User: A tyrosine on a strand, with an isoleucine on a nearby loop, marks this site on a response regulator receiver from Zunongwangia. How does a nanobody meet it?

Target sequence: MPKTFHTYIIDDDPVFIFGLKFLLNMENFAQQIKTFANGEEAIAELQKNKKLPEIIFLDLNMPVMDGWEFLDWFVLQEKLAPIAIYVTSSSIDPRDLDRVKKYGAKIRGYLYKPLHKEQIDNIRKDVEE

Starting nanobody, numbered sequentially along the chain: QVQLVESGGGLVQAGGSLRLSCAASGATSDINYYTWFRQAPGKEREFVAAVQWSNGRLTYLPSVKGRFTISRDNAKNTVYLQMSSLKPEDTAVYYCGGLSDFVNFRKGWGRYWGQGTQVTVSS

Predicted starting complex, target first:
Amino acid sequence: MPKTFHTYIIDDDPVFIFGLKFLLNMENFAQQIKTFANGEEAIAELQKNKKLPEIIFLDLNMPVMDGWEFLDWFVLQEKLAPIAIYVTSSSIDPRDLDRVKKYGAKIRGYLYKPLHKEQIDNIRKDVEE
Amino acid sequence: QVQLVESGGGLVQAGGSLRLSCAASGATSDINYYTWFRQAPGKEREFVAAVQWSNGRLTYLPSVKGRFTISRDNAKNTVYLQMSSLKPEDTAVYYCGGLSDFVNFRKGWGRYWGQGTQVTVSS
């Protein structure tokens, strides 16, 4: 059996969260999934002295603290460097992809919603290398 | 490998029209967006237009909306940019771009560029 991953989903869209959780379970991808409606909630959990996620799926447009604000914080956290973070987006504007890329090597990739099996397979390969 | 090859550039008088083509070949099945960007001398590369493969949704740079039309011929794996009412400020190298559903920043897969085609609009 392929490795399963402790996973965070940071997204305010309950329809997307439901669909992604379903997909991740069907693909035997996640050992545990925690979901957060905004960056502030996710940061609070990440600052606890507990087991960190191996993978984060991060949406950019959220209330309270959006994905850009989360990324600004995340890339400064040396302890979080092992976490594989993938930005998820429904934005048709490719300039958002270019902006995410400027955060550098700490961000693994950019995924266009909706997510499907092929992307999950590619993420597994990327993390295992 | 994905290969994007632009054609159709050239010299045209202000008010004229050109149709750019971008032929896509190779492992194109994962490409979800086709884009046009342009780069004028001394300027940064500028987004011009995009089409999303799965639903046909279109986006345009405001200054070209109504003058430029992006379209796709699925059978030929080709994307077009129909440019009309051309102005000297449209002078640039035009680049075709492709984006897969998953862009891998570490290995650089999922974001593809053509070599560009020159468009020159004389007054």

Expert: Its CDR3 runs along the strand that carries the target's Tyr112, while CDR1, CDR2 and the framework cover the target's Ile92 and Pro94. Every structure and every effect of a change described here is computed, not measured.

User: The first candidate changes the nanobody by D30E and T35P. How does it fare?

Expert: It is predicted to bind worse. In CDR1, Asp30 lies near the target's like-charged Glu118, and Thr35 rests on its Pro94. Glutamate keeps that charge and proline may distort the backbone, but the placement is too uncertain to blame either.

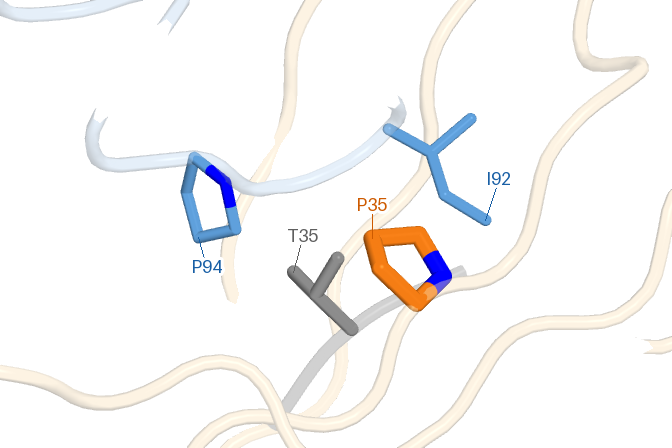
T35P beside the target's Ile92 and Pro94, with the old side chain gray, the new one orange and target residues blue. Only one of the repeated predictions is pictured each time, with dashes for its possible hydrogen bonds; the text counts only contacts that most of the models share.

User: What about R106K in CDR3?

Expert: Predicted binding hardly moves, so the start remains the running best. Arg106 forms salt bridges with the target's Asp126 and Glu129 and a hydrogen bond to the Asp126 backbone. Lysine loses these and stays near the target's positive Arg108, which suggests those bonds add little.

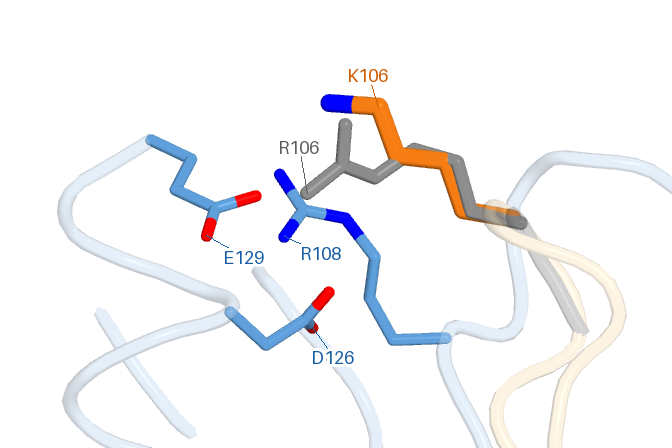
R106K with the target's Arg108, Asp126 and Glu129.

User: And Y33G in CDR1?

Expert: The prediction is for far worse binding. Tyr33 lies against the target's Ile92 and Tyr112, whereas the glycine variant finds no reliable position. Removing the whole side chain probably leaves nonpolar surface uncovered and may loosen the loop.

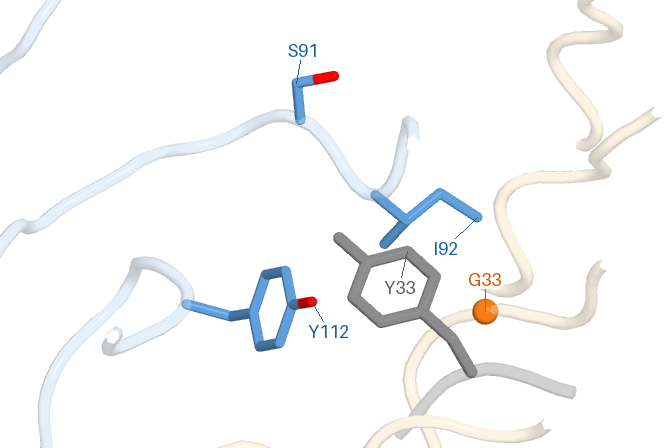
Y33G with the target's Ser91, Ile92 and Tyr112.

User: How do Q52T and L58F do in CDR2?

Expert: They leave predicted binding about level and are not kept. Both original residues graze the target's Ile92. Thr52 sits more snugly against it and Phe58 still only brushes it, while the nanobody's Asp101 loses a hydrogen bond to the target's His116.

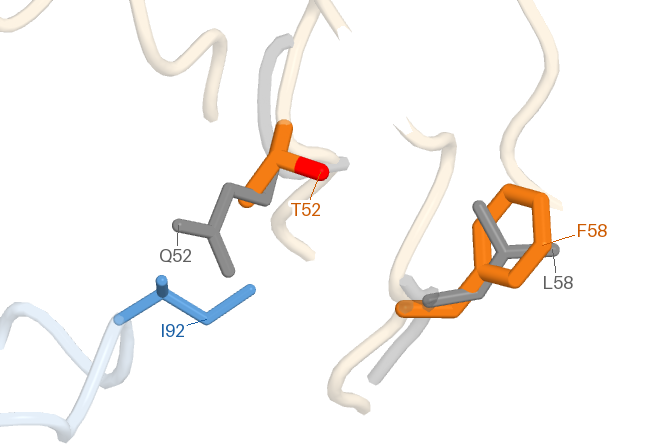
Q52T and L58F around the target's Ile92.

User: Q52M with F105I?

Expert: This candidate is expected to bind much worse, with no dependable arrangement. Gln52 is marginal, but Phe105 in CDR3 nestles among the target's Leu97, Val100, Lys101 and Ile107 through Tyr110, bonding backbone to backbone with Arg108. Isoleucine may fill that hollow poorly, though methionine could contribute too.

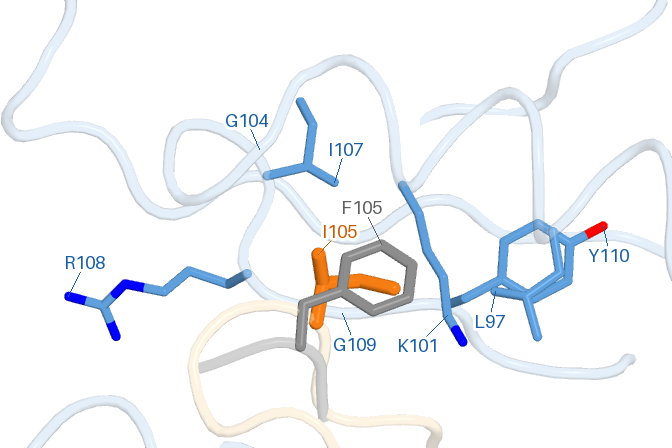
F105I among the target's Leu97, Lys101, Ile107 and Tyr110.

User: What does F102L do alone?

Expert: It makes predicted binding far worse. Phe102 in CDR3 fits among the target's Tyr86, Leu111, Asn122 and Ile123. With leucine the complex becomes uncertain, so hydrophobicity alone seems insufficient without the ring's size and flat shape.

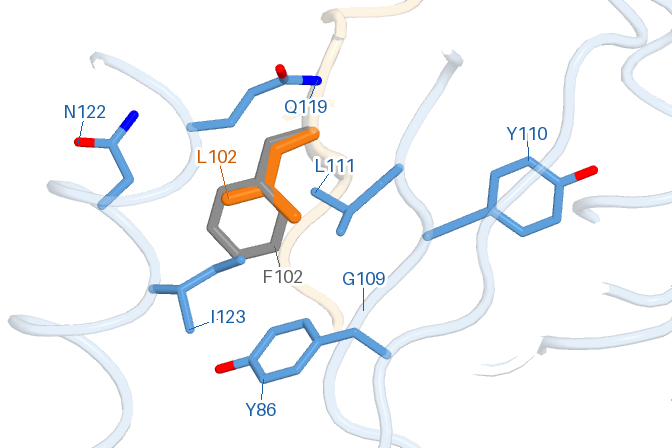
F102L among the target's Tyr86, Leu111, Asn122 and Ile123.

User: And F105W with R111W?

Expert: Much worse binding is predicted, without a clear pose. Tryptophan may crowd the hollow that Phe105 occupies. Replacing Arg111 in CDR3 also removes a salt bridge to the target's Asp98 from a residue that touches its Leu97. Either could be responsible.

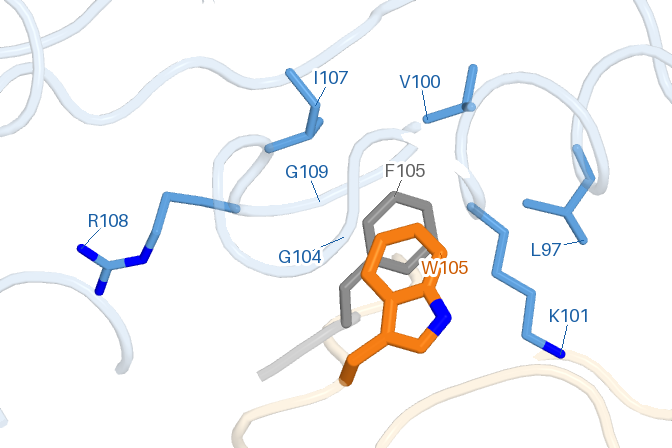
F105W beside the target's Leu97, Val100, Lys101 and Ile107.

User: Suppose T35I accompanies F102L?

Expert: Again the candidate is predicted to bind far worse, and its placement is unreliable. F102L does that alone, so this says little about isoleucine replacing Thr35 against the target's Pro94.

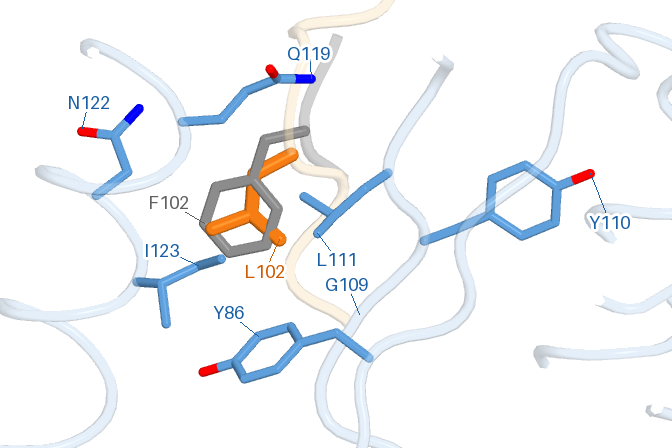
F102L with the target's Tyr86, Leu111 and Ile123.

User: How about Q52F?

Expert: Modelled binding is much worse. Gln52 only skims the target's Ile92, yet phenylalanine leaves no trustworthy pose. The old contact doesn't explain this, although tolerance of threonine suggests there may be too little room for a ring.

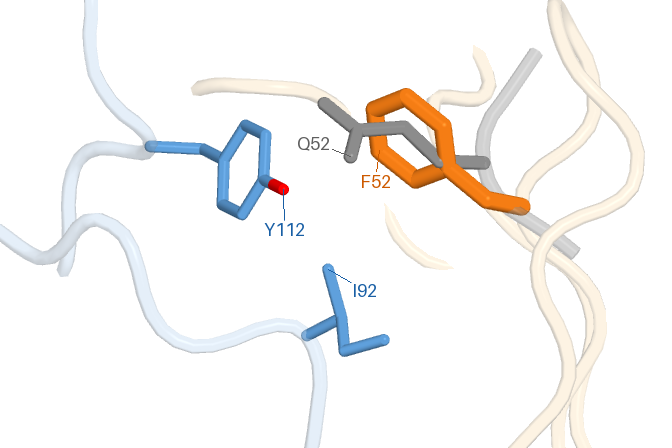
Q52F near the target's Ile92 and Tyr112.

User: K107R with R111S?

Expert: Together they are predicted to bind worse. In CDR3, Lys107 pairs with the target's Glu129 and Arg111 with its Asp98. The first change keeps a positive charge and the second removes one, making R111S the likelier cause, but the uncertain structure cannot confirm it.

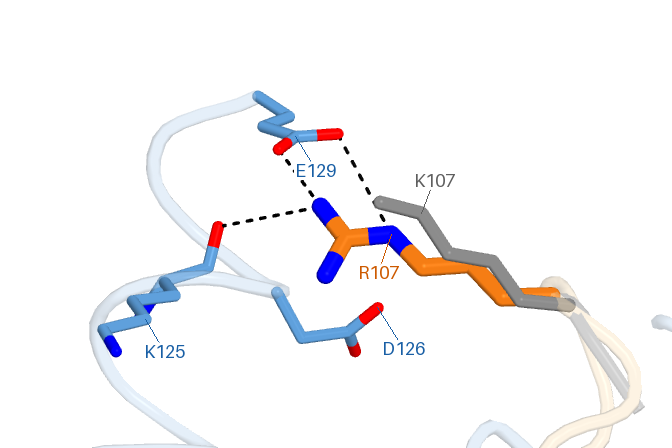
K107R near the target's Lys125, Asp126 and Glu129.

User: What happens with S100P and F105D?

Expert: The expected result is far worse binding, with no settled geometry. Ser100 only grazes the target's Tyr112, but proline could bend CDR3. Aspartate would put a charge in the largely nonpolar hollow that holds Phe105, which is usually costly.

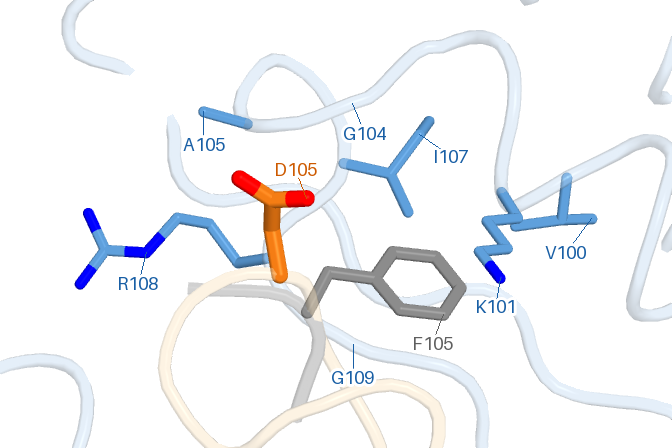
F105D near the target's Val100, Lys101, Ile107 and Arg108.

User: F102W with R106G?

Expert: This pair is also predicted to bind much worse and cannot be placed reliably. Tryptophan may be too large for the space by the target's Leu111 and Ile123. Glycine gives up the Arg106 salt bridges, as lysine does without evident cost, but may also make CDR3 floppier.

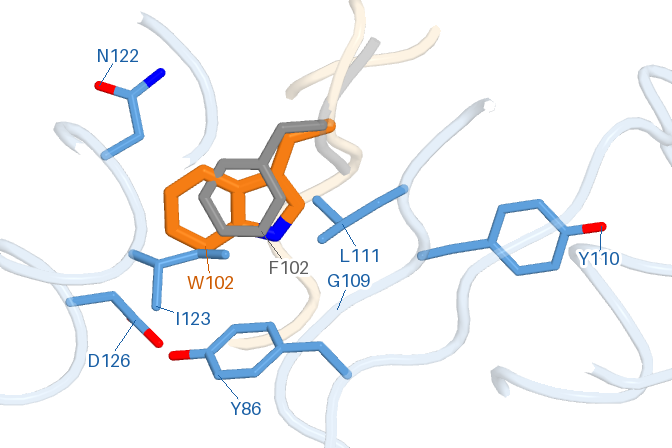
F102W among the target's Tyr86, Leu111, Ile123 and Asp126.

User: And D30S with N32F in CDR1?

Expert: This candidate is predicted to bind better and becomes the running best. Ser30 removes the negative charge near the target's Glu118. Phe32 reaches the target's Tyr112, where asparagine had no lasting contact. Relieved repulsion and added aromatic contact could both help, even though the nanobody's Thr59 and Leu99 let go of the target's Ile92 and Pro94, respectively.

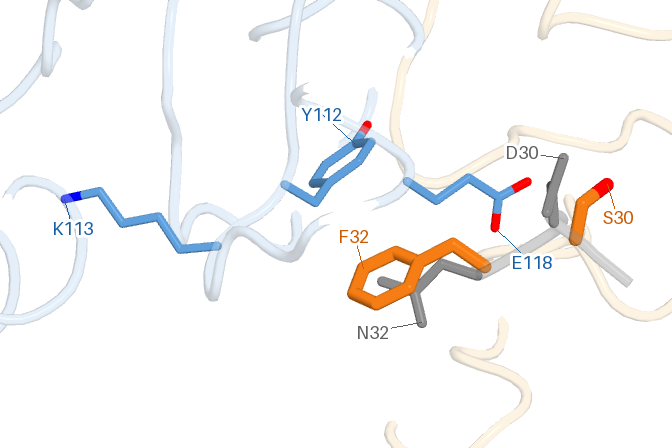
N32F and D30S with the target's Tyr112, Lys113 and Glu118.

User: From there, F32P with N104D?

Expert: Predicted binding is far worse, and the pose is doubtful. Proline removes the ring lying on the target's Tyr112. Asn104 in CDR3 hydrogen-bonds to the target's Asp126, which an aspartate would probably repel. Their effects cannot be separated.

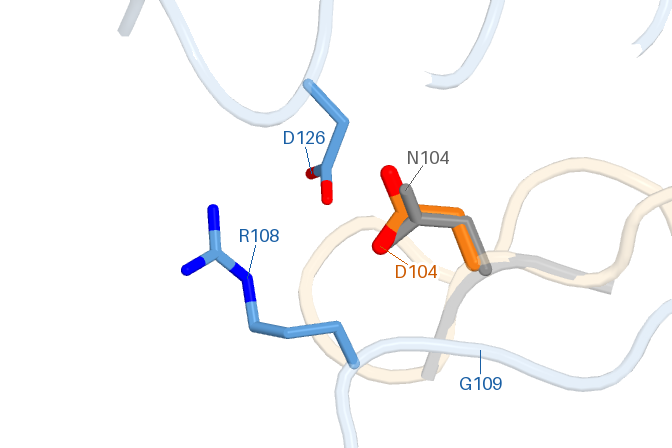
N104D with the target's Arg108, Gly109 and Asp126.

User: F102T with V103F?

Expert: These are expected to bind much worse, with no convincing placement. Threonine likely underfills the Phe102 pocket. Val103 touches the target's Leu97 and pairs with its Tyr110 backbone, an arrangement a bulky ring might disturb.

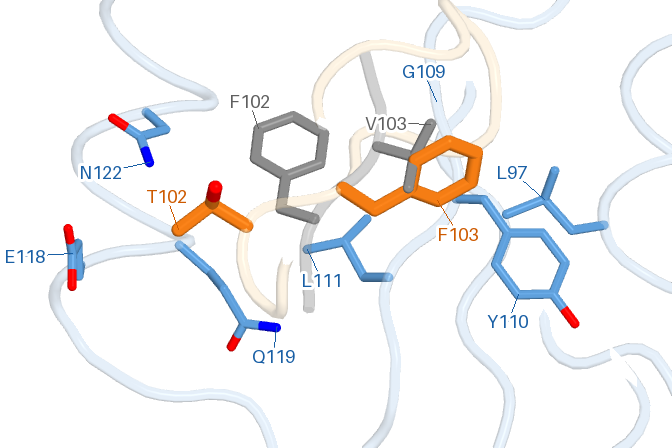
F102T and V103F laid onto the earlier design's pose, near the target's Leu97, Tyr110, Leu111 and Asn122.

User: What about L58T and D101S?

Expert: Better binding is predicted, making this the running best. Ser101 loses aspartate's hydrogen bond to the target's His116 but keeps the backbone bonds with its Tyr112 and Gln119. Thr58 brushes the target's Ile92, which leucine no longer reached, while the nanobody's Thr59 returns to Ile92 and its Leu99 meets Tyr112. Smaller side chains may let the loops settle, though neither change can take sole credit.

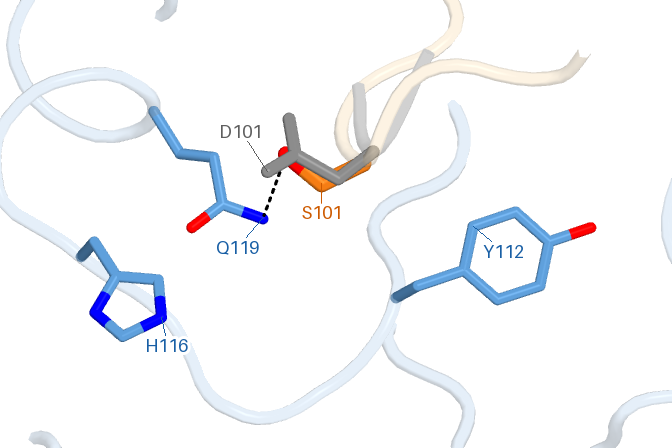
D101S with the target's Tyr112, His116 and Gln119.

User: And Y33V?

Expert: It is predicted to bind far better and is kept. Tyr33 touches the target's Ile92 and Tyr112 and, in the running best, hydrogen-bonds to its Ser91 backbone. Valine keeps only Ile92. The nanobody's Gln52 now presses on Ile92 and its Arg57 bonds to the target's Ser90 backbone, while Arg111 leaves the target's Leu97. A compact side chain seems to let CDR2 close in while preserving a contact glycine cannot make, perhaps helped by Phe32 already covering Tyr112.

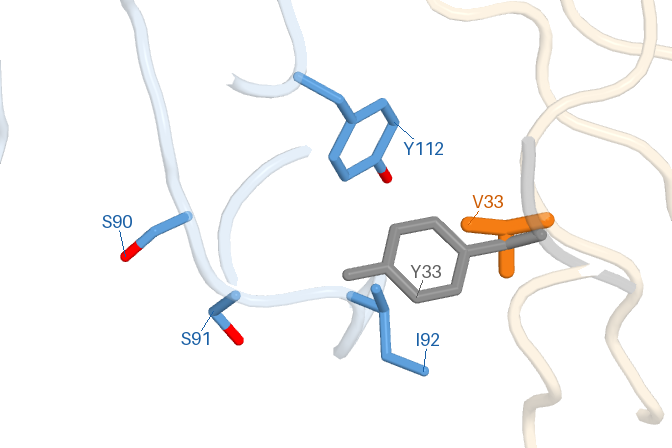
Y33V with the target's Ser90, Ser91, Ile92 and Tyr112.

User: Which design comes out best overall?

Expert: That one, carrying D30S, N32F, Y33V, L58T and D101S. It is predicted to bind far better than the start, with a confidently modelled interface.

Final nanobody: QVQLVESGGGLVQAGGSLRLSCAASGATSSIFVYTWFRQAPGKEREFVAAVQWSNGRTTYLPSVKGRFTISRDNAKNTVYLQMSSLKPEDTAVYYCGGLSSFVNFRKGWGRYWGQGTQVTVSS

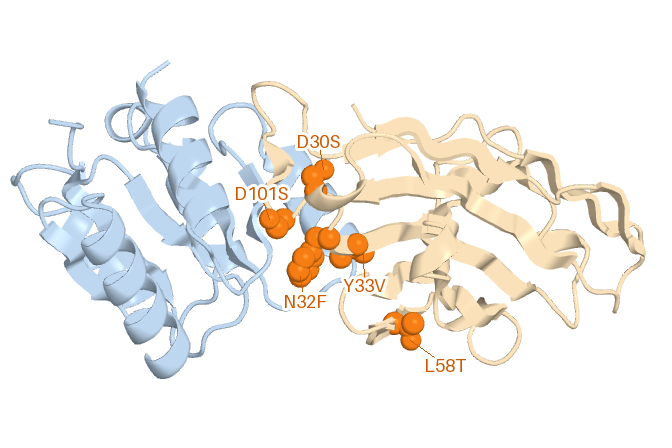
The final complex, with the target pale blue, the nanobody pale orange and side chains that differ from the start as orange spheres.

User: So what does this target want from a binder?

Expert: The predictions favor a CDR3 that pairs with the backbone of the target's Arg108, Tyr110 and Tyr112 and anchors a phenylalanine on either side. Binder Phe102 belongs by the target's Tyr86, Leu111 and Ile123, and binder Phe105 by its Leu97 and Val100. The evidence is firmest for Phe102, since Phe105 only changes alongside other residues.

They also favor compact, nonpolar Val33 against the target's Ile92. With less certainty about individual changes, they favor aromatic Phe32 on the target's Tyr112 and small, neutral residues at binder positions 30, 58 and 101. The binder's Thr35, Phe37 and Phe47 cover the target's Pro94, while its Lys107 and Arg111 complement the target's Glu129 and Asp98.

They argue against replacing either anchoring phenylalanine, putting glycine at binder position 33 or a bulky ring at 52, and probably against negative charge facing the target's Glu118 or Asp126.